# Shaping a minibinder for a cyclophilin-like domain

Our target was a cyclophilin-like domain-containing protein from Pseudomonadota.

Target sequence: MKIRIHVDGQIATAALYDNASAKDFAALLPLSLTLTNYAQIERIAYLPRRLHPEGIATGVPVTTGDIAYYSPWGNLAVFVESGDAEYSGGLVQLGRLETGLPLLQRPGPLKVRIERMAD

Starting binder: GIDQKKLQELKEEFVKLKKENGIDLVVLENPTIFELMRAVVFVAQKAKENGDKELLEKLKKIITKLYELKGGKSKRMRIMKESIMQ

Co-folded model of the target and the binder:
Amino acid sequence: MKIRIHVDGQIATAALYDNASAKDFAALLPLSLTLTNYAQIERIAYLPRRLHPEGIATGVPVTTGDIAYYSPWGNLAVFVESGDAEYSGGLVQLGRLETGLPLLQRPGPLKVRIERMAD
Amino acid sequence: GIDQKKLQELKEEFVKLKKENGIDLVVLENPTIFELMRAVVFVAQKAKENGDKELLEKLKKIITKLYELKGGKSKRMRIMKESIMQ
Repeated sequence: MKIRIHVDGQIATAALYDNASAKDFAALLPLSLTLTNYAQIERIAYLPRRLHPEGIATGVPVTTGDIAYYSPWGNLAVFVESGDAEYSGGLVQLGRLETGLPLLQRPGPLKVRIERMAD
Repeated sequence: GIDQKKLQELKEEFVKLKKENGIDLVVLENPTIFELMRAVVFVAQKAKENGDKELLEKLKKIITKLYELKGGKSKRMRIMKESIMQ
């Protein structure tokens, strides 16, 4: 499923995976969030509720553009820096950016509106 | 691999510090080194923003030990460490 992320009059796009956590995230859309900088590696915002089901892929590397949910804290994370982190513990894959990564790499706070893309 | 005994010692040090300072943050029982670093840096960023120099200094020591435990070669952890140390 494709989603649109509206950032200051510009649009980034992402694809959500076909897993239970990503479907639960999609059920929250549309959302207005403020993404804040976390340690120069993530843009994060708390979700209005916790996502219930999770599918954790132990040992799968996190890469720039990944969209994840950190279940212990209940936050959405957009990874703007790659490295040696992995999906494990409470970090759940939701999807990945397809276009507009530079819009989300800007320092925050970033006011965003996230919605499902029409057809 | 990562020395799991040392990782758990650093986790327990952080959890004690977190409790002493009234910080309500979930830390996994058996975190990966990245997950622990993520939690420590999160609290350190808040301590820095709040001007809590005593807490920040203690957290900087844990951050440095985690970075060195990973071998001092992780780009992601270096970026996280530098975001706090500046």

None of these binders was made or tested; their structures and binding effects alike were predicted.

## Helix 4, helix 2 and a nearby loop

Let's begin with Arg76→Lys, in the binder's helix 4. The arginine lay against target Ile41, Phe79, Gly83 and Ala85 and hydrogen-bonded to the backbone of Glu81. What this substitution did to predicted binding was leave it about the same, so the starting design remained our best so far, the incumbent. Lysine kept only target Ile41 and Ala85, but binder Thr32 picked up target Glu86 and Tyr87, perhaps compensating.

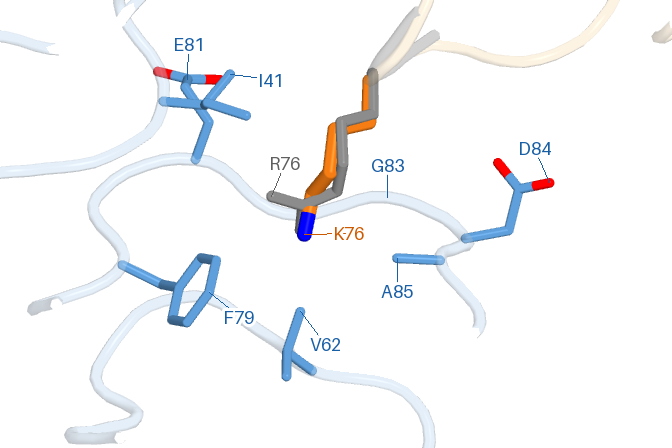
Arg76→Lys, with the old side chain gray, the new one orange, and target residues including Ile41, Phe79, Glu81 and Ala85 blue. These views use one predicted model apiece and draw its polar contacts as dashes; the discussion ignores those that don't recur across predictions.

Next came Ala39→Val + Lys70→Met. Binder Ala39, in helix 2, grazed target Tyr38 and Trp73, while Lys70, in helix 3, just reached target Asp84. Carrying both, the binder was expected to attach less firmly, and the pair was dropped. Its placement was too uncertain for us to read contacts or blame either substitution.

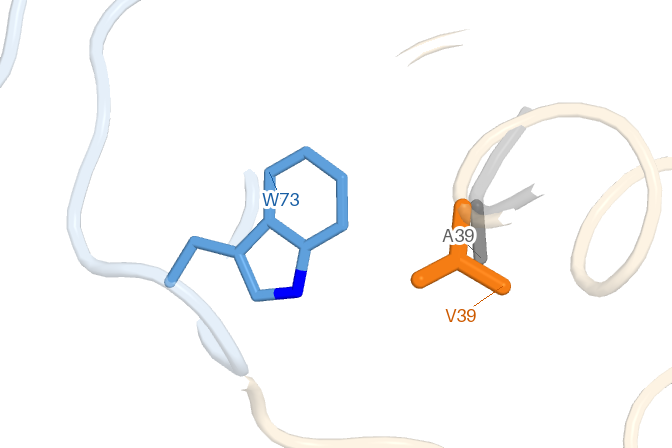
Binder Ala39→Val beside target Trp73.

Now consider Val26→Asp + Arg76→Tyr. Val26, in a loop, hydrogen-bonded through its backbone to target Trp73, and Arg76 occupied the patch we saw around target Ile41. Benchmarked against the incumbent, this mutant ranked higher for predicted binding and replaced it. Asp26 kept the backbone bond and added a salt bridge to target Arg50. Tyr76 nestled against target Ile41, Val62, Tyr87 and the loop from Glu81 to Asp84, hydrogen-bonding to the backbones of Glu81 and Gly83 and, through its own backbone, to Asp84. A rigid ring with a hydroxyl plausibly suited that loop, though this mutant alone could not apportion the credit.

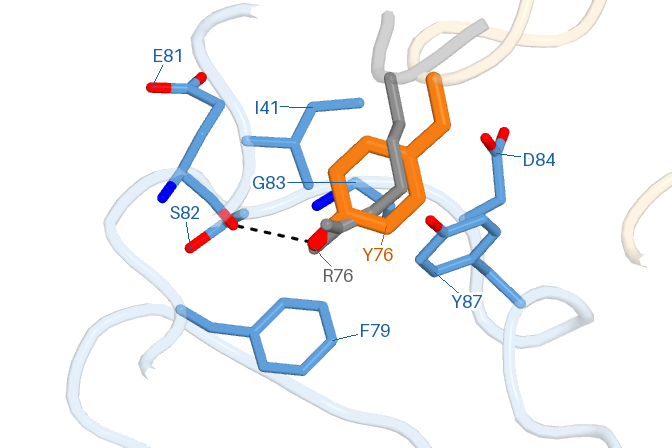
Arg76→Tyr among target Ile41, Phe79, Tyr87 and Glu81 through Asp84.

In Phe42→Tyr + Met80→Gln, both original residues touched target Tyr38. Phe42, in helix 2, also met target Ile44 and Trp73, and Met80, in helix 4, met target Ile41. Following these substitutions, modelled binding was reduced, and the incumbent stayed. Tyr42 lost Ile44, while Gln80 traded nonpolar contacts for a hydrogen bond to Tyr38. The salt bridge to target Arg50 also vanished. Added polarity may have been a poor match for this greasy surface.

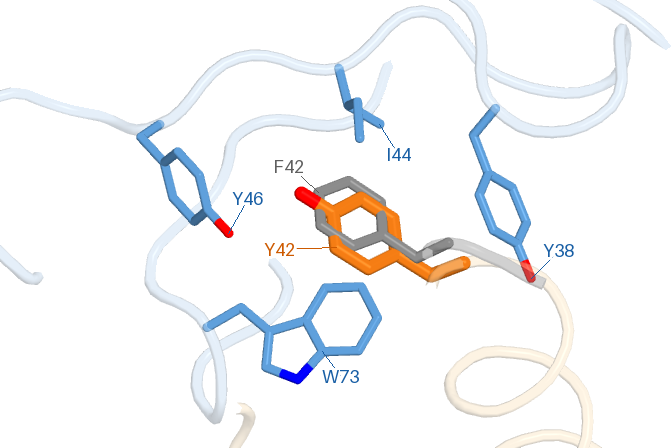
Phe42→Tyr with target Tyr38, Ile44, Tyr46 and Trp73.

## Around target Tyr38

That brings us to Arg38→Met, in helix 2. The arginine sat among target Tyr38, Tyr70 and Trp73, with a salt bridge to Glu42, a hydrogen bond to Tyr87 and a backbone bond to Tyr38. What methionine did to predicted binding was strengthen it, giving us a new incumbent. Met38 kept the backbone bond and rested against target Tyr70, Trp73 and Tyr87, while the salt bridges to target Glu42 and Arg50 were both gone. Perhaps stripping water from a charge among these rings had cost more than its pairing repaid.

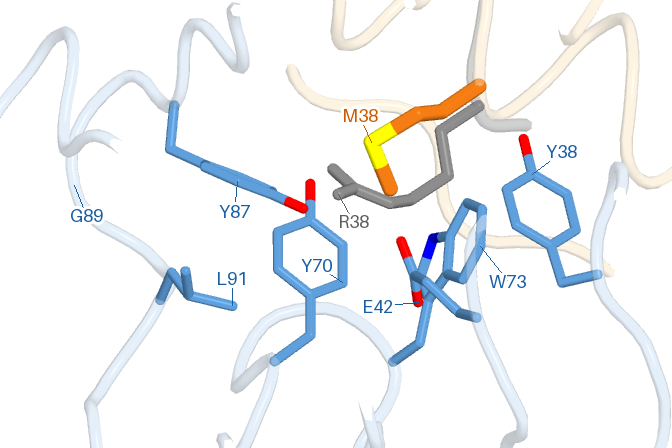
Arg38→Met amid target Tyr38, Glu42, Tyr70, Trp73 and Tyr87.

Farther along helix 2 came Gln45→Arg. The glutamine hydrogen-bonded to the backbones of target Asn37 and Ala39. With arginine there, the binder was expected to hold on far less firmly, so glutamine stayed. No reliable arrangement of the complex emerged. An amide can both donate and accept hydrogen bonds, and the longer arginine side chain, only a donor, probably could not stand in for it.

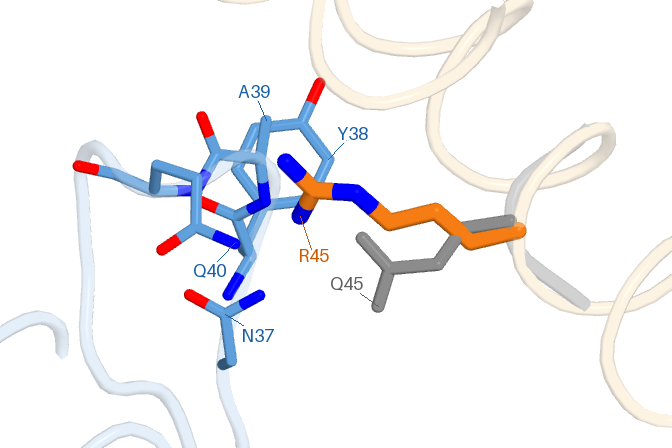
Gln45→Arg, laid onto the earlier design's pose, beside target Asn37 through Gln40.

Take Ala39→Gly + Lys75→Ile. Binder Ala39 brushed target Trp73. Lys75, in helix 4, formed a salt bridge with target Glu81 and hydrogen bonds with Ser82 and Asp84. Set against the incumbent, this mutant ranked far lower for predicted binding and was discarded. It could not be placed with confidence. Glycine may have loosened helix 2, isoleucine could not supply the salt bridge, and either might have mattered.

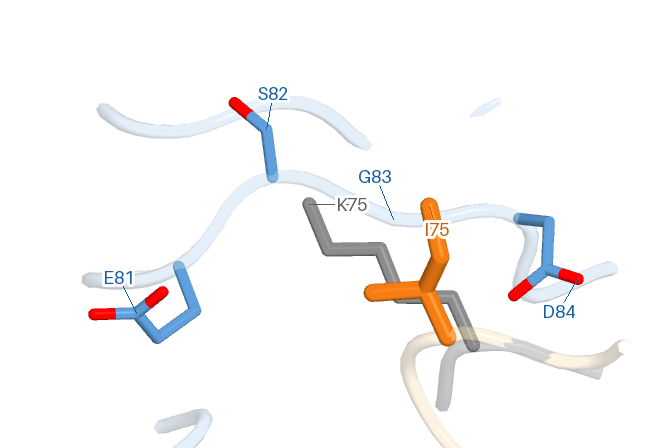
Lys75→Ile alongside target Glu81 through Asp84.

Met80→Glu changed a side chain that now leaned on target Ala39 and Ile41. Following this substitution, computed binding was sharply reduced, and methionine was retained. We had no trustworthy geometry to inspect, but a carboxylate would presumably pay heavily for leaving water to face those nonpolar residues.

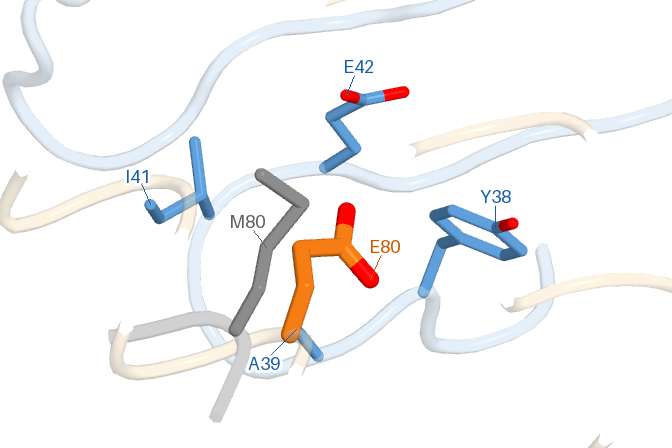
Met80→Glu near target Tyr38, Ala39, Ile41 and Glu42.

Then came Met38→Arg + Lys46→Ala, both in helix 2. Met38 lay against target Tyr70, Trp73 and Tyr87, whereas Lys46 had no lasting partner on the target. What the pair did to predicted binding was weaken it, so neither was kept. Arg38 recovered the salt bridge to target Glu42. That fitted the idea that charge was costly here, although losing Lys46 could also have contributed.

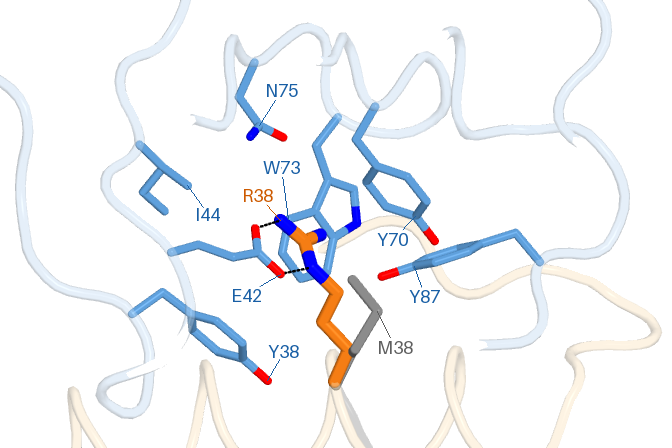
Met38→Arg with target Tyr38, Glu42, Tyr70, Trp73 and Tyr87.

## The target loops bearing Glu86, Trp73 and Ala39

Let's turn to Thr32→Lys + Phe34→Lys. Thr32, in a loop, touched target Glu86 and Ser88 and hydrogen-bonded to the Glu86 backbone. Phe34, in helix 2, covered target Ala85, Glu86 and Tyr87. Carrying these lysines, the binder was predicted to attach far less firmly, and they were dropped. Its position on the target was unresolved. Nearby negative charge was apparently no guarantee that flexible, positive side chains could replace a ring and a short hydrogen-bonding group.

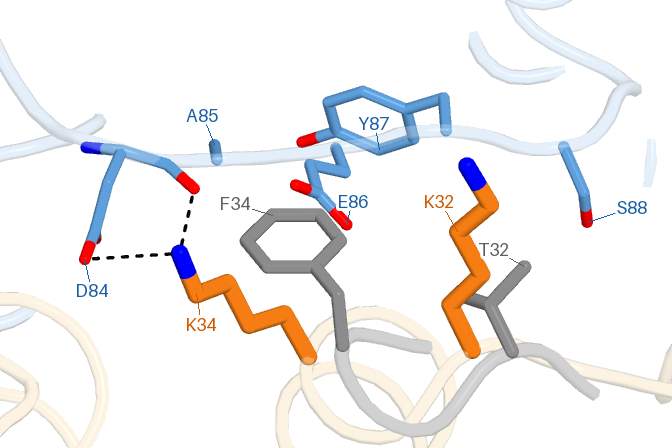
Thr32→Lys + Phe34→Lys along target Asp84 through Ser88.

Ala39→Leu came alone, at the binder alanine that only skimmed target Trp73. Compared with the incumbent, the mutant ranked far lower for modelled binding, so alanine stayed. Leucine did make fuller contact with Trp73, but binder Asp26 and Met38 both lost their hold on that tryptophan. The extra bulk seems to have crowded out its neighbours.

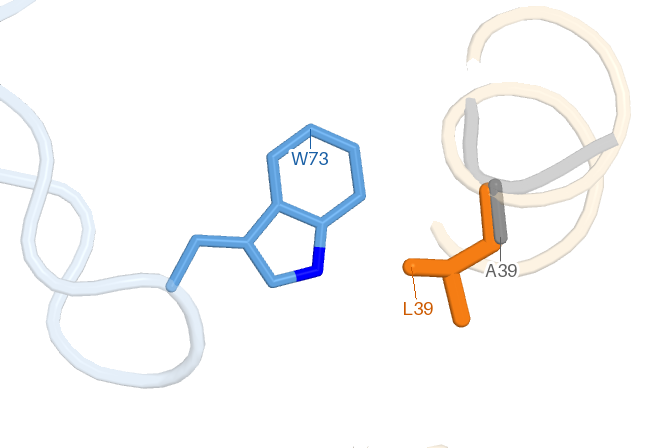
Binder Ala39→Leu next to target Trp73.

Over in helix 4 we had Met80→Leu + Ser83→Val. Both original residues touched target Ala39, and Met80 also reached target Ile41. After these substitutions, predicted binding was greatly reduced, and the incumbent held. Leu80 met target Tyr38 and Ala39 but missed Ile41, Val83 scarcely reached Ala39, and binder Gln45 lost its bonds to the target backbone. One or both branched side chains may have shifted how the helices sat.

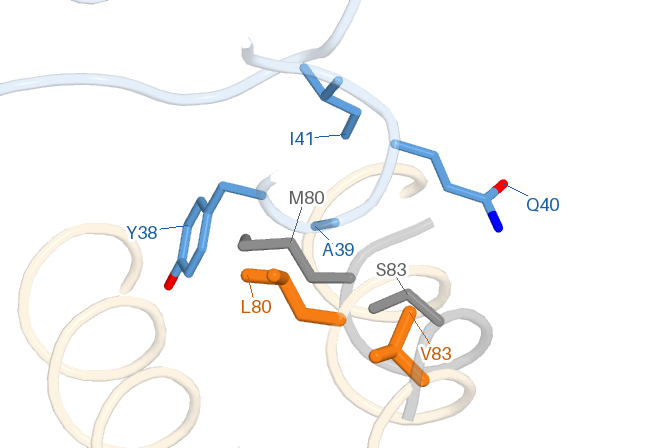
Met80→Leu + Ser83→Val facing target Tyr38 through Ile41.

What about Glu35→Gln? This helix 2 glutamate lay against target Tyr87 and Ser88, hydrogen-bonding to the serine's backbone and side chain. With glutamine, the binder was expected to attach much less firmly, and glutamate was kept. Gln35 made only glancing contact with target Tyr70, Gly89 and Gly90, and binder Thr32 lost target Glu86. The serine probably suited a carboxylate, whose oxygens can both accept hydrogen bonds.

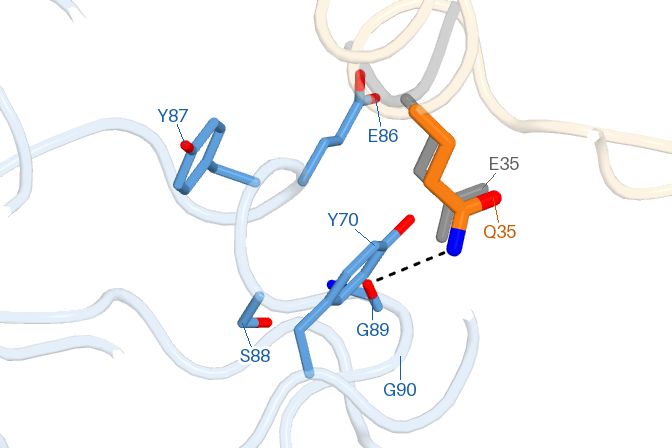
Glu35→Gln near target Tyr70 and Glu86 through Gly90.

Asp26→Val restored the starting residue. By now, the aspartate retained only its backbone bond to target Trp73. What the reversal did to predicted binding was strengthen it, and this mutant became the incumbent. Valine made the same bond, so the contacts did not explain the gain. Looking back, this suggested that Tyr76 had driven the earlier paired improvement, although Asp26 still had its salt bridge then.

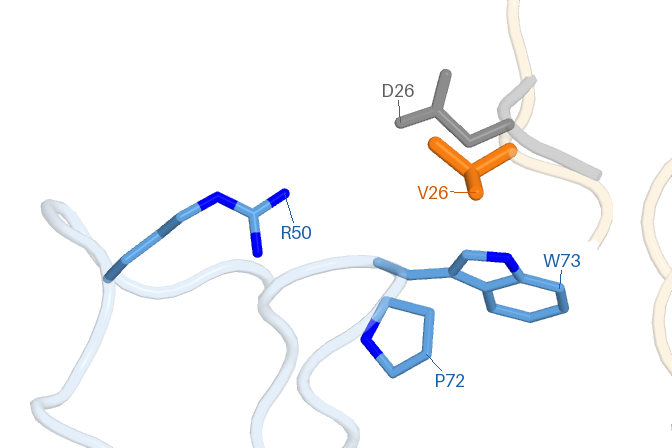
Asp26→Val with target Arg50, Pro72 and Trp73.

## Target Ile41, the aromatic cluster and the flanking loops

Ile79→Val trimmed one carbon from a helix 4 residue touching target Ile41 and Glu81. Benchmarked against the incumbent, it ranked far lower for predicted binding and was set aside. Valine kept Ile41 but lost Glu81, and binder Gln45 lost its bond to target Ala39. Isoleucine's reach may have helped seat the helix, though these modest changes hardly explained so large an effect.

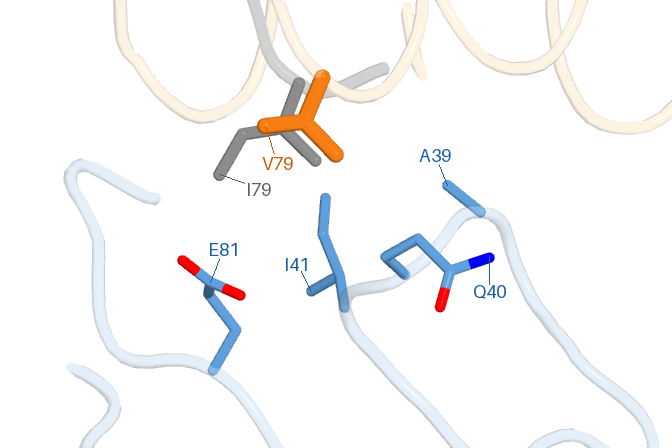
Ile79→Val beside target Ala39, Gln40, Ile41 and Glu81.

Next was Met38→His + Lys73→Thr. Met38 sat in the aromatic cluster of target Tyr70, Trp73 and Tyr87, while Lys73, in a loop, grazed target Asp84. Following these substitutions, computed binding was enhanced, and both were carried forward. His38 kept the backbone bond to target Tyr38 and lay against Tyr38, Tyr70 and Trp73; Thr73 still only brushed Asp84. A compact, mostly neutral ring plausibly suited those aromatic neighbours, but we could not separate its effect from threonine's.

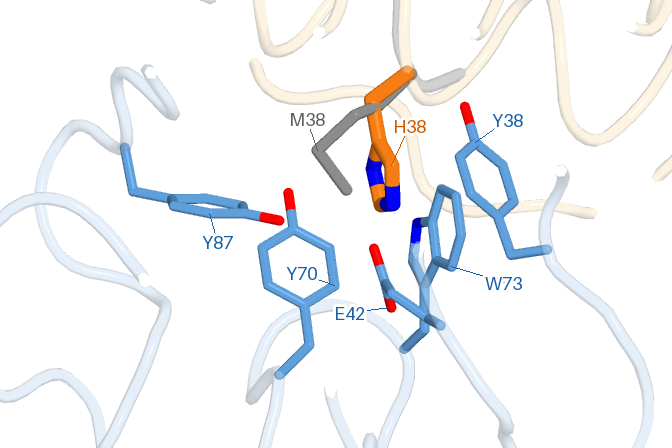
Met38→His among target Tyr38, Glu42, Tyr70, Trp73 and Tyr87.

In Ser74→Tyr + Ile79→His, the loop serine had hydrogen-bonded to target Asp84, and the isoleucine had rested on target Ile41. What this pair did to modelled binding was weaken it severely, leaving the incumbent in place. Tyr74 touched target Asp84 and Glu86 and bonded to the Asp84 backbone, and His79 still met Ile41. Those contacts offered no clear explanation, though histidine may have been a poor substitute for isoleucine's nonpolar shape.

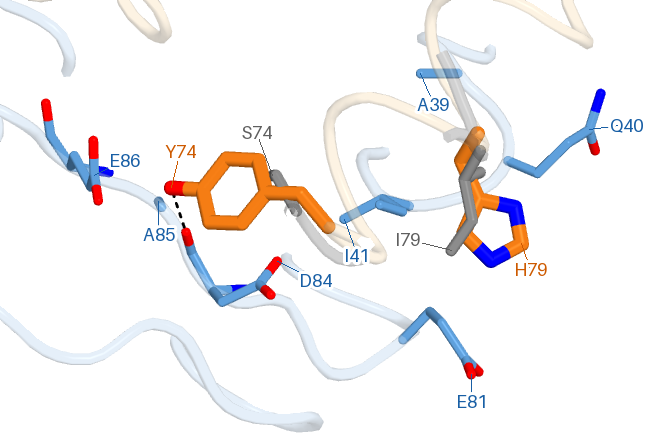
Ser74→Tyr + Ile79→His with target Ile41, Glu81, Asp84 and Glu86.

His38→Arg then changed only the residue lying against target Tyr38, Tyr70 and Trp73. Carrying arginine, the binder was expected to attach less firmly, so histidine stayed. Arg38 gained the salt bridge to target Glu42 and a hydrogen bond to Tyr87, but lost Tyr70. As with methionine, the comparison suggested that this site preferred an uncharged occupant.

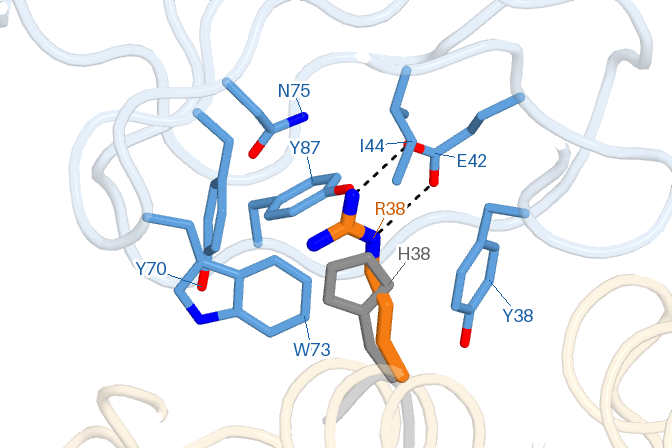
His38→Arg amid target Tyr38, Glu42, Tyr70, Trp73 and Tyr87.

Consider Leu25→Phe + Glu35→Tyr. Leu25, in a loop, leaned on target Trp73, and Glu35 held target Tyr87 and Ser88. Weighed against the incumbent, this mutant ranked far lower for predicted binding and was not kept. No dependable binding geometry emerged. Losing the carboxylate was a plausible cause, given Glu35→Gln, but the bulkier Phe25 might also have interfered.

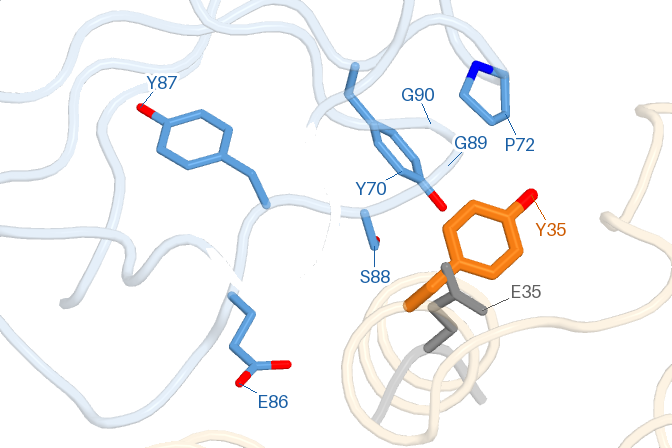
Glu35→Tyr near target Tyr70, Pro72 and Glu86 through Gly90.

## The whole interface

The best design overall carried Arg38→His + Lys73→Thr + Arg76→Tyr. It ranked far above the start for predicted binding, and its interface was modelled with confidence.

Final binder: GIDQKKLQELKEEFVKLKKENGIDLVVLENPTIFELMHAVVFVAQKAKENGDKELLEKLKKIITKLYELKGGTSKYMRIMKESIMQ

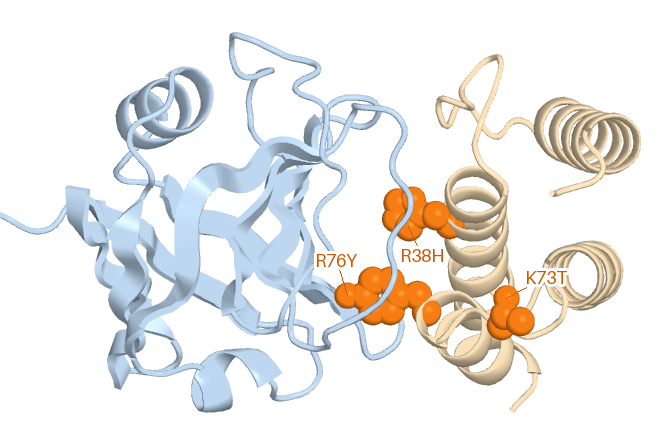
The final complex, with the target pale blue, the binder pale orange and the side chains that differ from the start as orange spheres.

So what did this target want? At binder position 38, the predictions favored histidine or methionine among the target's aromatic rings over arginine, despite its salt bridge. At position 76, they appeared to favor tyrosine, hydrogen-bonded to the backbones of target Glu81 and Gly83, although that substitution was never tried alone.

They also favored keeping the polar anchors, a carboxylate at binder position 35 for target Ser88 and an amide at 45 for the backbones of target Asn37 and Ala39. Nonpolar Ile79 and Met80 were preferred against target Ile41, as was a small alanine at binder position 39 beside target Trp73. Binder Leu25, Thr32, Phe34, Phe42, Ser74, Lys75 and Ser83 also lined the interface, but the case for keeping them rested on paired substitutions.

The predictions argued against added bulk at binder position 39, aspartate at 26, charge at 45 or 80, and assuming that a conservative swap at 35 or 79 would be harmless. On the whole, they favored close fit and well-placed hydrogen bonds over additional salt bridges.